The target is an endonuclease: MTRGRKPVAAIAEAKKFAERMGYRWQENTHPDLAYDLFIFKPQMACIVRVRQTRYQIDPDAIYENLIPEDLSDVRALPFPKVIPREIWLRTQHERTWRRLRIHELSVGELEWWGPDDYTNPYSR

The starting antibody Fv, with heavy (H:) and light (L:) chains each numbered sequentially: VH: QVQLVQSGAEVKKPGASVKVSCKAFGYTFTYGYLHWVRQAPGQGLEWVGWINLKNGRTRYAQKFQGRVTMTRDTSISTAYMELSRLRSDDTAVYYCARKNFRHDDATFSWGQGTMVTVSS VL: DIQMTQSPSSVSASVGDRVTIACQASQYIFLELNWYQQRPGKAPQLLIYKASSRESGVPSRFSGSGSGTDFTLTINSLQPEDFATYYCQQYYSGILTFGGGTKLEIK

Structure prediction before any mutation:
């Protein structure tokens, strides 16, 4: 099975979200490492893989069934396990983001905020 | 910054349903998730679930799955939690809470709480 | 689900004392832990966020420490208004779970 193209536009959008949340970022340039952004601010750091799908995501989606290869790739990254790992998941058709925190044996869905799909009349 | 104001106390009989409201004051209602947390008399705090205020998606704690429904009406900046088939051990103060939008994204604003009493 | 184990469940102390409250997570939650103070009949009030950062208006006698799984709230030089119940709370999993609470009573 062929992996999809790197989602350049979604990654650019993700950089903007990271900045709004007070993070700086560095983009991964190593093609053999399965992440897109290292984001950081004082006392916080996180490894982010941006994943885009062509289909709508079921509200009750089981992520282990939905994105098993992405989960495997992110879990296998050669970083200390204490560094948080996330997949930021977007659909091409809905401009909807899900922020997924990747644990060794589970996935936690965190709150997502974005000014572009959710008109934000208030700045933080 | 966001102020959350909840509906008044309710007294219900076992088997009934209750619907608690949480009105947000401010212009940021549709951003983020609203959590519901309850506290039985003399007990600790227990998470009930969340609702995504933008799109209405929900997640419920396992023990409430099938009995709780969370909704929102964006036109009046109000979220609701409905709990059905009430039992005496559902007697509790029910709080709404939401994460603030600041850079830290760690802090929460809480409503004042709604006492729900279930008695025969 | 992440369990938050809080100890002690209650403590009696005098004004001026130093009090330490512990909170342990069943798995790593990094720094994503808050501490709340709750007086009877009131909603919880935030004291400490991100394990060690003091909320605006919270006196410097309150401090938080720890990371990963073991966290501590310390109250130096206890004051009369500090007698309340304290809760730890994690938010890293996308849901909120709380410690069982520590009731701080005047001796």
């Amino acid at each position: 099975m062929t992996r999809g193209r790197k989602p350049v536009a979604a990654i650019a959008e993700a950089k903007k979200f990271a900045e709004r949340m007070g993070y700086r970022w560095q983009e991964n340039t190593h093609p053999d490492l399965a992440y897109d952004l290292f984001i950081f601010k004082p006392q916080m750091a996180c490894i982010v893989r941006v994943r885009q799908t062509r289909y709508q995501i079921d509200p009750d989606a089981i992520y282990e069934n939905l994105i098993p290869e992405d989960l495997s790739d992110v879990r296998a990254l050669p970083f200390p396990k204490v560094i948080p790992r996330e997949i930021w998941l977007r659909t091409q058709h809905e401009r909807t983001w899900r922020r997924l925190r990747i644990h060794e044996l589970s996935v936690g869905e965190l709150e997502w905020w974005g000014p572009d799909d959710y008109t934000n009349p208030y700045s933080r | 910054q966001v102020q959350l104001v909840q509906s008044g106390a309710e007294v219900k009989k076992p088997g009934a349903s209750v619907k608690v409201s949480c009105k947000a004051f401010g212009y940021t209602f549709t951003y983020g998730y609203l959590h519901w947390v309850r506290q039985a008399p003399g007990q600790g705090l227990e998470w009930v679930g969340w609702i995504n205020l933008k799109n209405g998606r929900t997640r419920y704690a396992q023990k409430f799955q099938g009995r709780v429904t969370m909704t929102r009406d964006t036109s009046i900046s109000t979220a609701y939690m409905e709990l059905s088939r009430l039992r005496s051990d559902d007697t509790a103060v029910y709080y709404c809470a939401r994460k603030n939008f600041r850079h830290d994204d760690a802090t929460f604003s809480w409503g004042q709480g709604t006492m729900v009493t279930v008695s025969s | 689900d992440i369990q938050m184990t809080q100890s002690p469940s209650s403590v009696s102390a005098s004004v001026g004392d130093r009090v330490t409250i512990a909170c342990q997570a069943s798995q790593y939650i990094f720094l994503e832990l808050n501490w709340y103070q709750q007086r009877p009949g009131k909603a919880p009030q935030l004291l400490i966020y991100k394990a060690s950062s003091r909320e605006s208006g919270v006196p410097s006698r309150f401090s938080g420490s720890g990371s990963g799984t073991d966290f501590t709230l310390t109250i130096n030089s206890l004051q009369p208004e500090d007698f309340a119940t304290y809760y730890c709370q994690q938010y890293y999993s996308g849901i909120l779970t709380f410690g069982g609470g520590t009731k701080l009573e005047i001796k």

All structures and outcomes here are computed rather than measured, with each replacement's effect inferred from a predicted interface.

## Candidate 1

H:K99, in CDR-H3, rests against target E111. Is H:K99R predicted to strengthen or weaken binding?

Prediction: It is expected to strengthen binding, and becomes the baseline. The arginine stays against E111 and adds a salt bridge to it, while L:F30 gains contact with target M44. The broad guanidinium group probably reaches the carboxylate more readily than lysine's amine does.

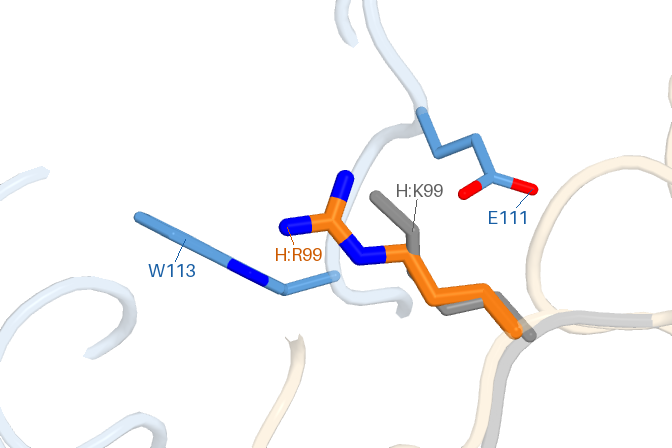
H:K99R with target E111 and W113, showing the old side chain in gray, the new in orange and target residues in blue. These views use one predicted model apiece and draw its polar contacts as dashes; the description keeps to bonds found in a majority of the models.

## Candidate 2

H:Y33, in CDR-H1, touches and hydrogen-bonds to target L110 and E111. H:R57, in CDR-H2, forms a salt bridge with target E109 while lying against the like-charged target R98. Is binding preserved in H:Y33K+H:R57Y?

Prediction: No, modelled binding is greatly reduced. Neither new residue can be placed reliably. Losing the ring at H:33 or the salt bridge at H:57 could be responsible, but their effects cannot be separated.

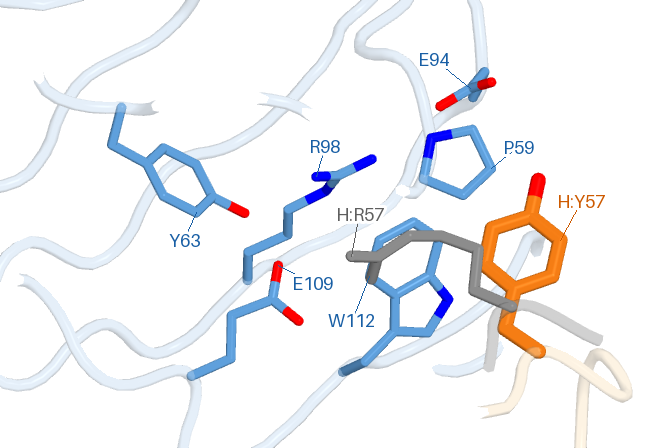
H:R57Y with target P59, Y63, E94, R98, E109 and W112.

## Candidate 3

H:G32, in CDR-H1, grazes target E111 and W112. L:Y92, in CDR-L3, lies against target R101 and H103, its backbone hydrogen-bonded to R101. Hypothetically, would H:G32H+L:Y92L make binding worse or better?

Prediction: Far worse in the model, which finds no dependable arrangement for the complex. Histidine may crowd a spot suited to glycine, or leucine may cover the target less well than tyrosine's flat ring.

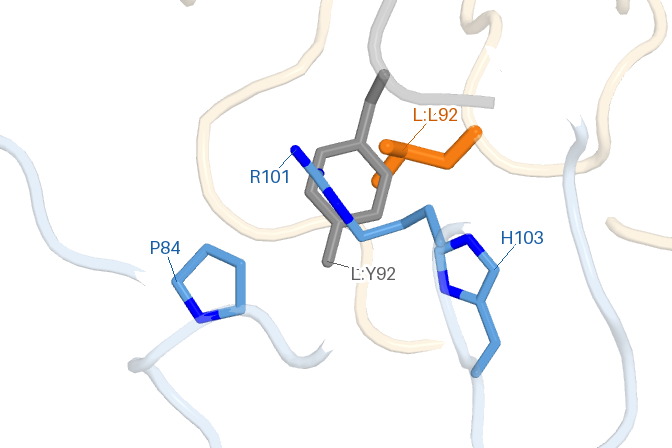
L:Y92L with target P84, R101 and H103.

## Candidate 4

In CDR-H1, H:Y31 contacts target G114, P115 and N120, while H:Y33 touches and hydrogen-bonds to target L110 and E111. Is H:Y31R+H:Y33F predicted to strengthen or weaken binding?

Prediction: Computed binding strengthens, and both replacements enter the baseline. H:R31 forms salt bridges with target D116 and D117 and hydrogen-bonds to the D116 backbone. H:F33 lies along target E109, L110 and E111 without the earlier hydrogen bonds, and H:W50 now meets E109. Charge pairing, better ring packing or both may explain the gain.

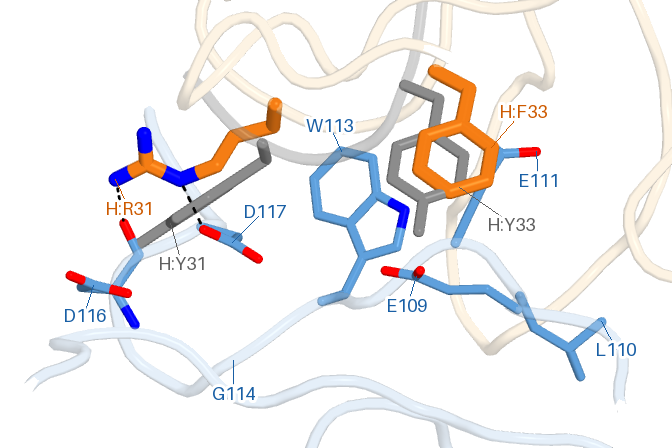
H:Y31R+H:Y33F with target E109, L110, E111, W113, G114, D116 and D117.

## Candidate 5

H:F33 covers target E109 through E111, whereas H:H103, in CDR-H3, has no consistent partner in this baseline. Does H:F33K+H:H103M preserve binding?

Prediction: No, predicted binding falls sharply, and the binder's placement becomes uncertain. Lysine at H:33 again accompanies a large loss, which suggests that the ring matters, although a second replacement is present each time.

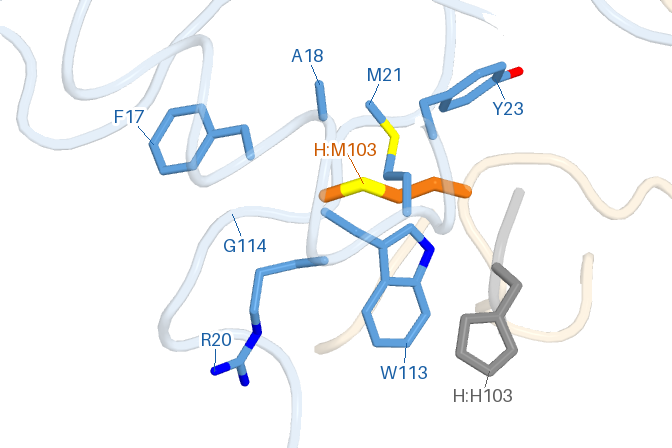
H:H103M laid onto the baseline's pose, with target residues including R20, M21, Y23 and W113.

## Candidate 6

H:F33D changes only the ring lying along target E109, L110 and E111, substituting a short acidic side chain. Would this make binding worse or better?

Prediction: Worse, as modelled. The binder adopts a different pose, in which H:D33 makes no lasting target contact. This single replacement supports the value of an aromatic surface here, and the target's glutamates may also repel aspartate.

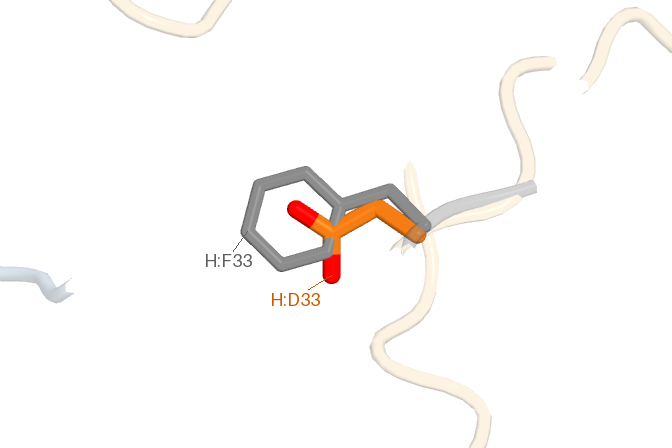
H:F33D with the old binder laid onto the new pose and no target residue close enough to draw.

## Candidate 7

H:A106, in CDR-H3, has no regular contact with the target. Is H:A106G expected to strengthen or weaken binding?

Prediction: It is predicted to strengthen binding and is carried forward. The glycine has no steady partner either, but H:H35 gains a hydrogen bond to target E111 as H:F101 loses contact with that residue. The effect seems indirect, perhaps because glycine lets the loop settle differently.

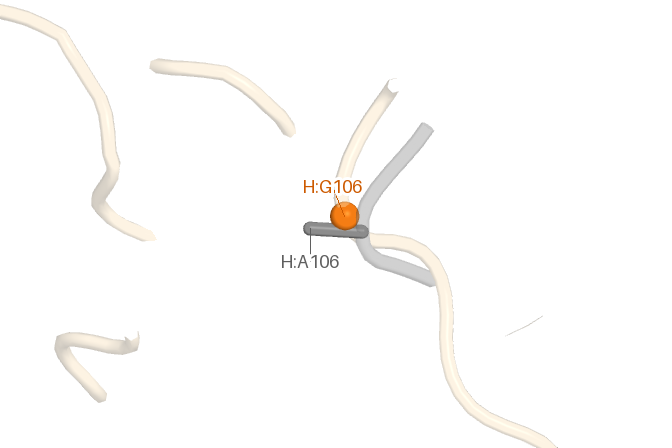
H:A106G, with no target residue near enough to draw.

## Candidate 8

In this baseline, the backbone of H:H103 hydrogen-bonds to target K41. Is binding preserved with H:H103G?

Prediction: No, computed binding is reduced. The glycine does not hold K41, and the bond from H:H35 to target E111 disappears, although the H:F33 backbone gains one to E111. Glycine can make the same backbone bond in principle, so a change in loop shape or mobility is a plausible cause in this sequence.

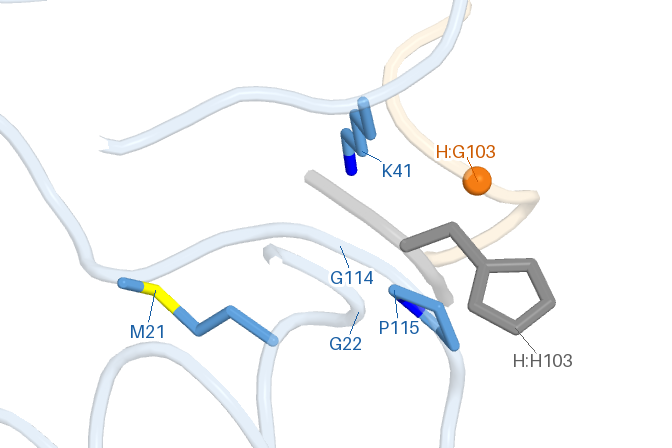
H:H103G with target M21, G22, K41, G114 and P115.

## Candidate 9

H:D104, in CDR-H3, sits against target M21 and Y23, hydrogen-bonds to Y23 and forms a salt bridge with target R99. Hypothetically, would H:D104A make binding worse or better?

Prediction: Binding is expected to be worse. Alanine keeps none of these contacts, and the pose shifts. H:F101 regains target E111, but the hydrogen bonds from H:H35 to E111 and from H:H103 to target K41 vanish, as does contact between L:K50 and target M44. The carboxylate probably anchors the loop.

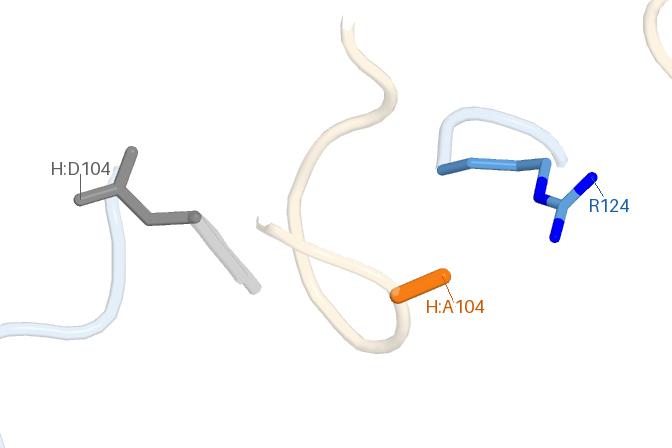
H:D104A with target R124, the old binder laid onto the new pose.

## Candidate 10

H:N52, in CDR-H2, lacks a stable target contact, while H:H103 bonds through its backbone to target K41. Is H:N52D+H:H103G predicted to strengthen or weaken binding?

Prediction: Modelled binding strengthens, and the pair joins the baseline. This time H:G103 keeps the bond to K41, and H:R57 gains contact with target P59. Because H:H103G alone is unfavorable, H:N52D appears to make the difference, at least alongside that glycine. H:D52 has no steady target partner, so its contacts do not explain why.

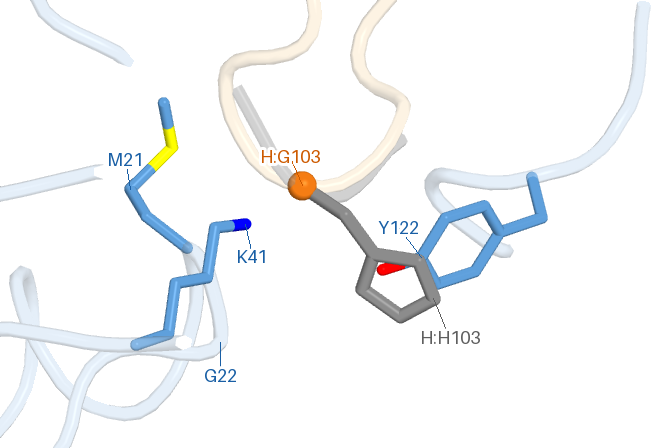
H:H103G with target M21, G22, K41 and Y122.

## Candidate 11

H:F101, in CDR-H3, leans on target W113. Is binding preserved in H:F101L?

Prediction: Yes, predicted binding is essentially preserved, and the baseline keeps phenylalanine. Leucine also rests on W113, suggesting that a hydrophobic side chain can serve here without being aromatic.

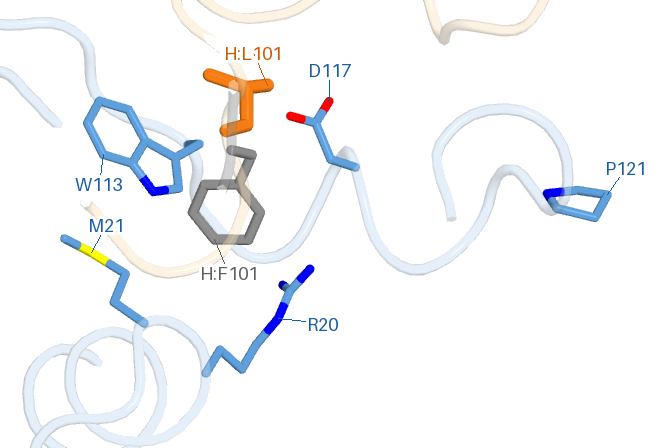
H:F101L with target R20, M21, W113, D117 and P121.

## Candidate 12

H:G32 lightly brushes target E111, W112 and W113, and H:F33 lies along target E109 through E111. Would H:G32E+H:F33E make binding worse or better?

Prediction: Much worse, as computed. The binder takes a different pose, with neither new glutamate consistently reaching the target. Negative charge beside an acidic stretch, loss of the ring and added bulk at H:32 could all contribute.

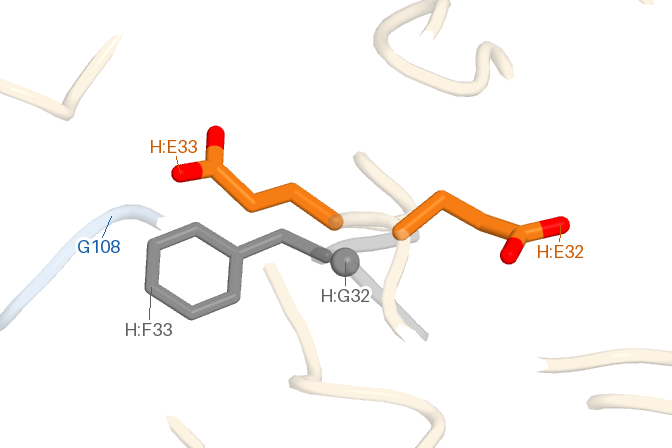
H:G32E+H:F33E with target G108, the old binder laid onto the new pose.

## Candidate 13

H:R57 touches target P59 and the like-charged R98, and forms a salt bridge with target E109. H:F101 rests on target W113. Is H:R57L+H:F101R predicted to strengthen or weaken binding?

Prediction: It is expected to weaken binding greatly, and no trustworthy pose emerges. Leucine cannot pair with E109, and arginine brings charge to a hydrophobic contact. Either change, or both, could account for the loss.

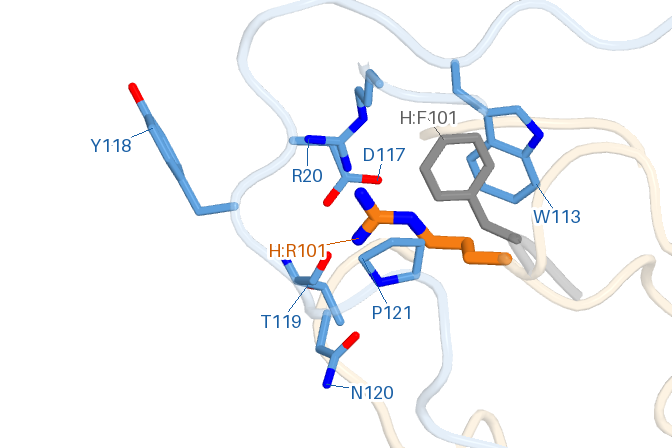
H:F101R laid onto the baseline's pose, with target residues including R20, W113, D117 and P121.

## Candidate 14

L:F30, in CDR-L1, nestles against target M44 and P84. Does L:F30G preserve binding?

Prediction: No, modelled binding is reduced. Glycine loses these contacts and the binder shifts. H:D104 gains a salt bridge with target K41, but H:G103 loses its bond to K41, and both the H:H35 hydrogen bond and the H:R99 salt bridge to target E111 break. The ring's nonpolar contact probably helps position the heavy chain too.

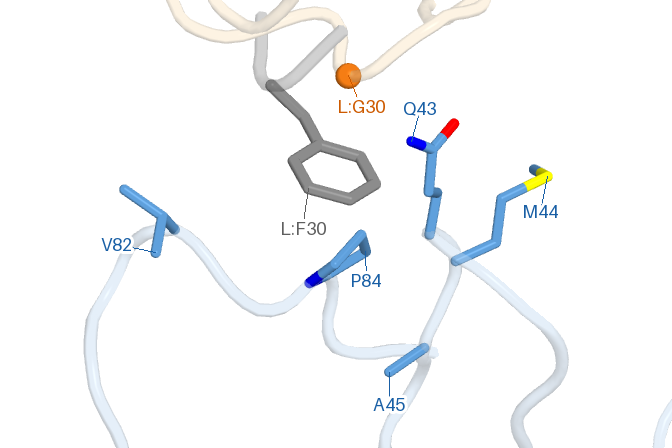
L:F30G with target Q43, M44, A45, V82 and P84.

## Candidate 15

L:S93, in CDR-L3, only skims target H103, G108, E109 and L110. Hypothetically, would L:S93Y make binding worse or better?

Prediction: Neither; computed binding stays about the same, and the baseline keeps serine. Tyrosine settles against target H103, so there seems to be room for a ring but little benefit from it.

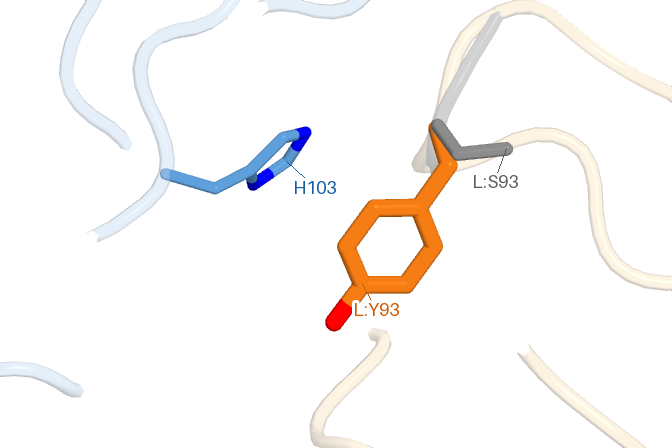
L:S93Y with target H103.

## What the target wants

The best design is candidate 10, which carries H:Y31R+H:Y33F+H:N52D+H:K99R+H:H103G+H:A106G. Its interface is confidently modelled, and it is predicted to bind far better than the starting antibody.

Its sequence: VH: QVQLVQSGAEVKKPGASVKVSCKAFGYTFTRGFLHWVRQAPGQGLEWVGWIDLKNGRTRYAQKFQGRVTMTRDTSISTAYMELSRLRSDDTAVYYCARRNFRGDDGTFSWGQGTMVTVSS VL: DIQMTQSPSSVSASVGDRVTIACQASQYIFLELNWYQQRPGKAPQLLIYKASSRESGVPSRFSGSGSGTDFTLTINSLQPEDFATYYCQQYYSGILTFGGGTKLEIK

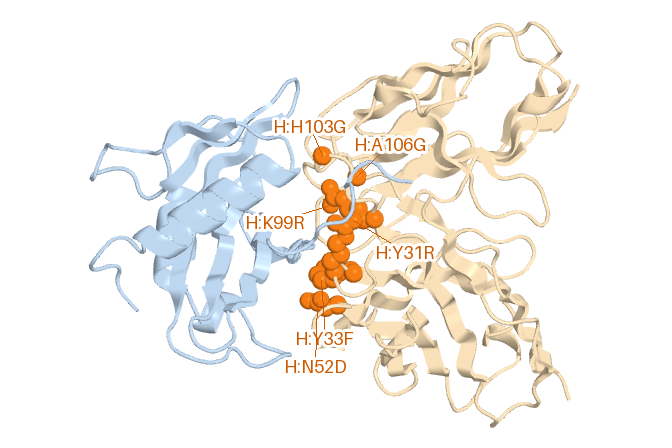
The whole final complex, with the target pale blue, the binder pale orange and side chains that differ from the start as orange spheres.

The predictions favor meeting the target's E109 through E111 stretch with an aromatic ring at H:33 and arginine at H:99, supported by a salt bridge from H:R57 and a hydrogen bond from H:H35. The target's basic residues take acidic partners: H:D104 pairs with target R99, and L:E32, never varied, pairs with target R101.

They also favor nonpolar cover, with L:F30 on target M44 and P84, and phenylalanine or leucine at H:101 on target W113. L:Y28 on target V82 and L:Y92 on target P84, R101 and H103 extend this surface, though neither is tested alone.

Other preferences depend on context. Glycine at H:106 seems to help indirectly, while glycine at H:103 is favored only together with H:D52. H:R31 ends up near the like-charged target R20 without its earlier salt bridges, so it is a doubtful anchor.

The predictions argue against charged residues at H:33 and against stripping the side chain from H:D104 or L:F30. Enlarging H:G32, replacing H:R57 or L:Y92, and putting arginine at H:101 also look risky, although that evidence comes only from paired replacements.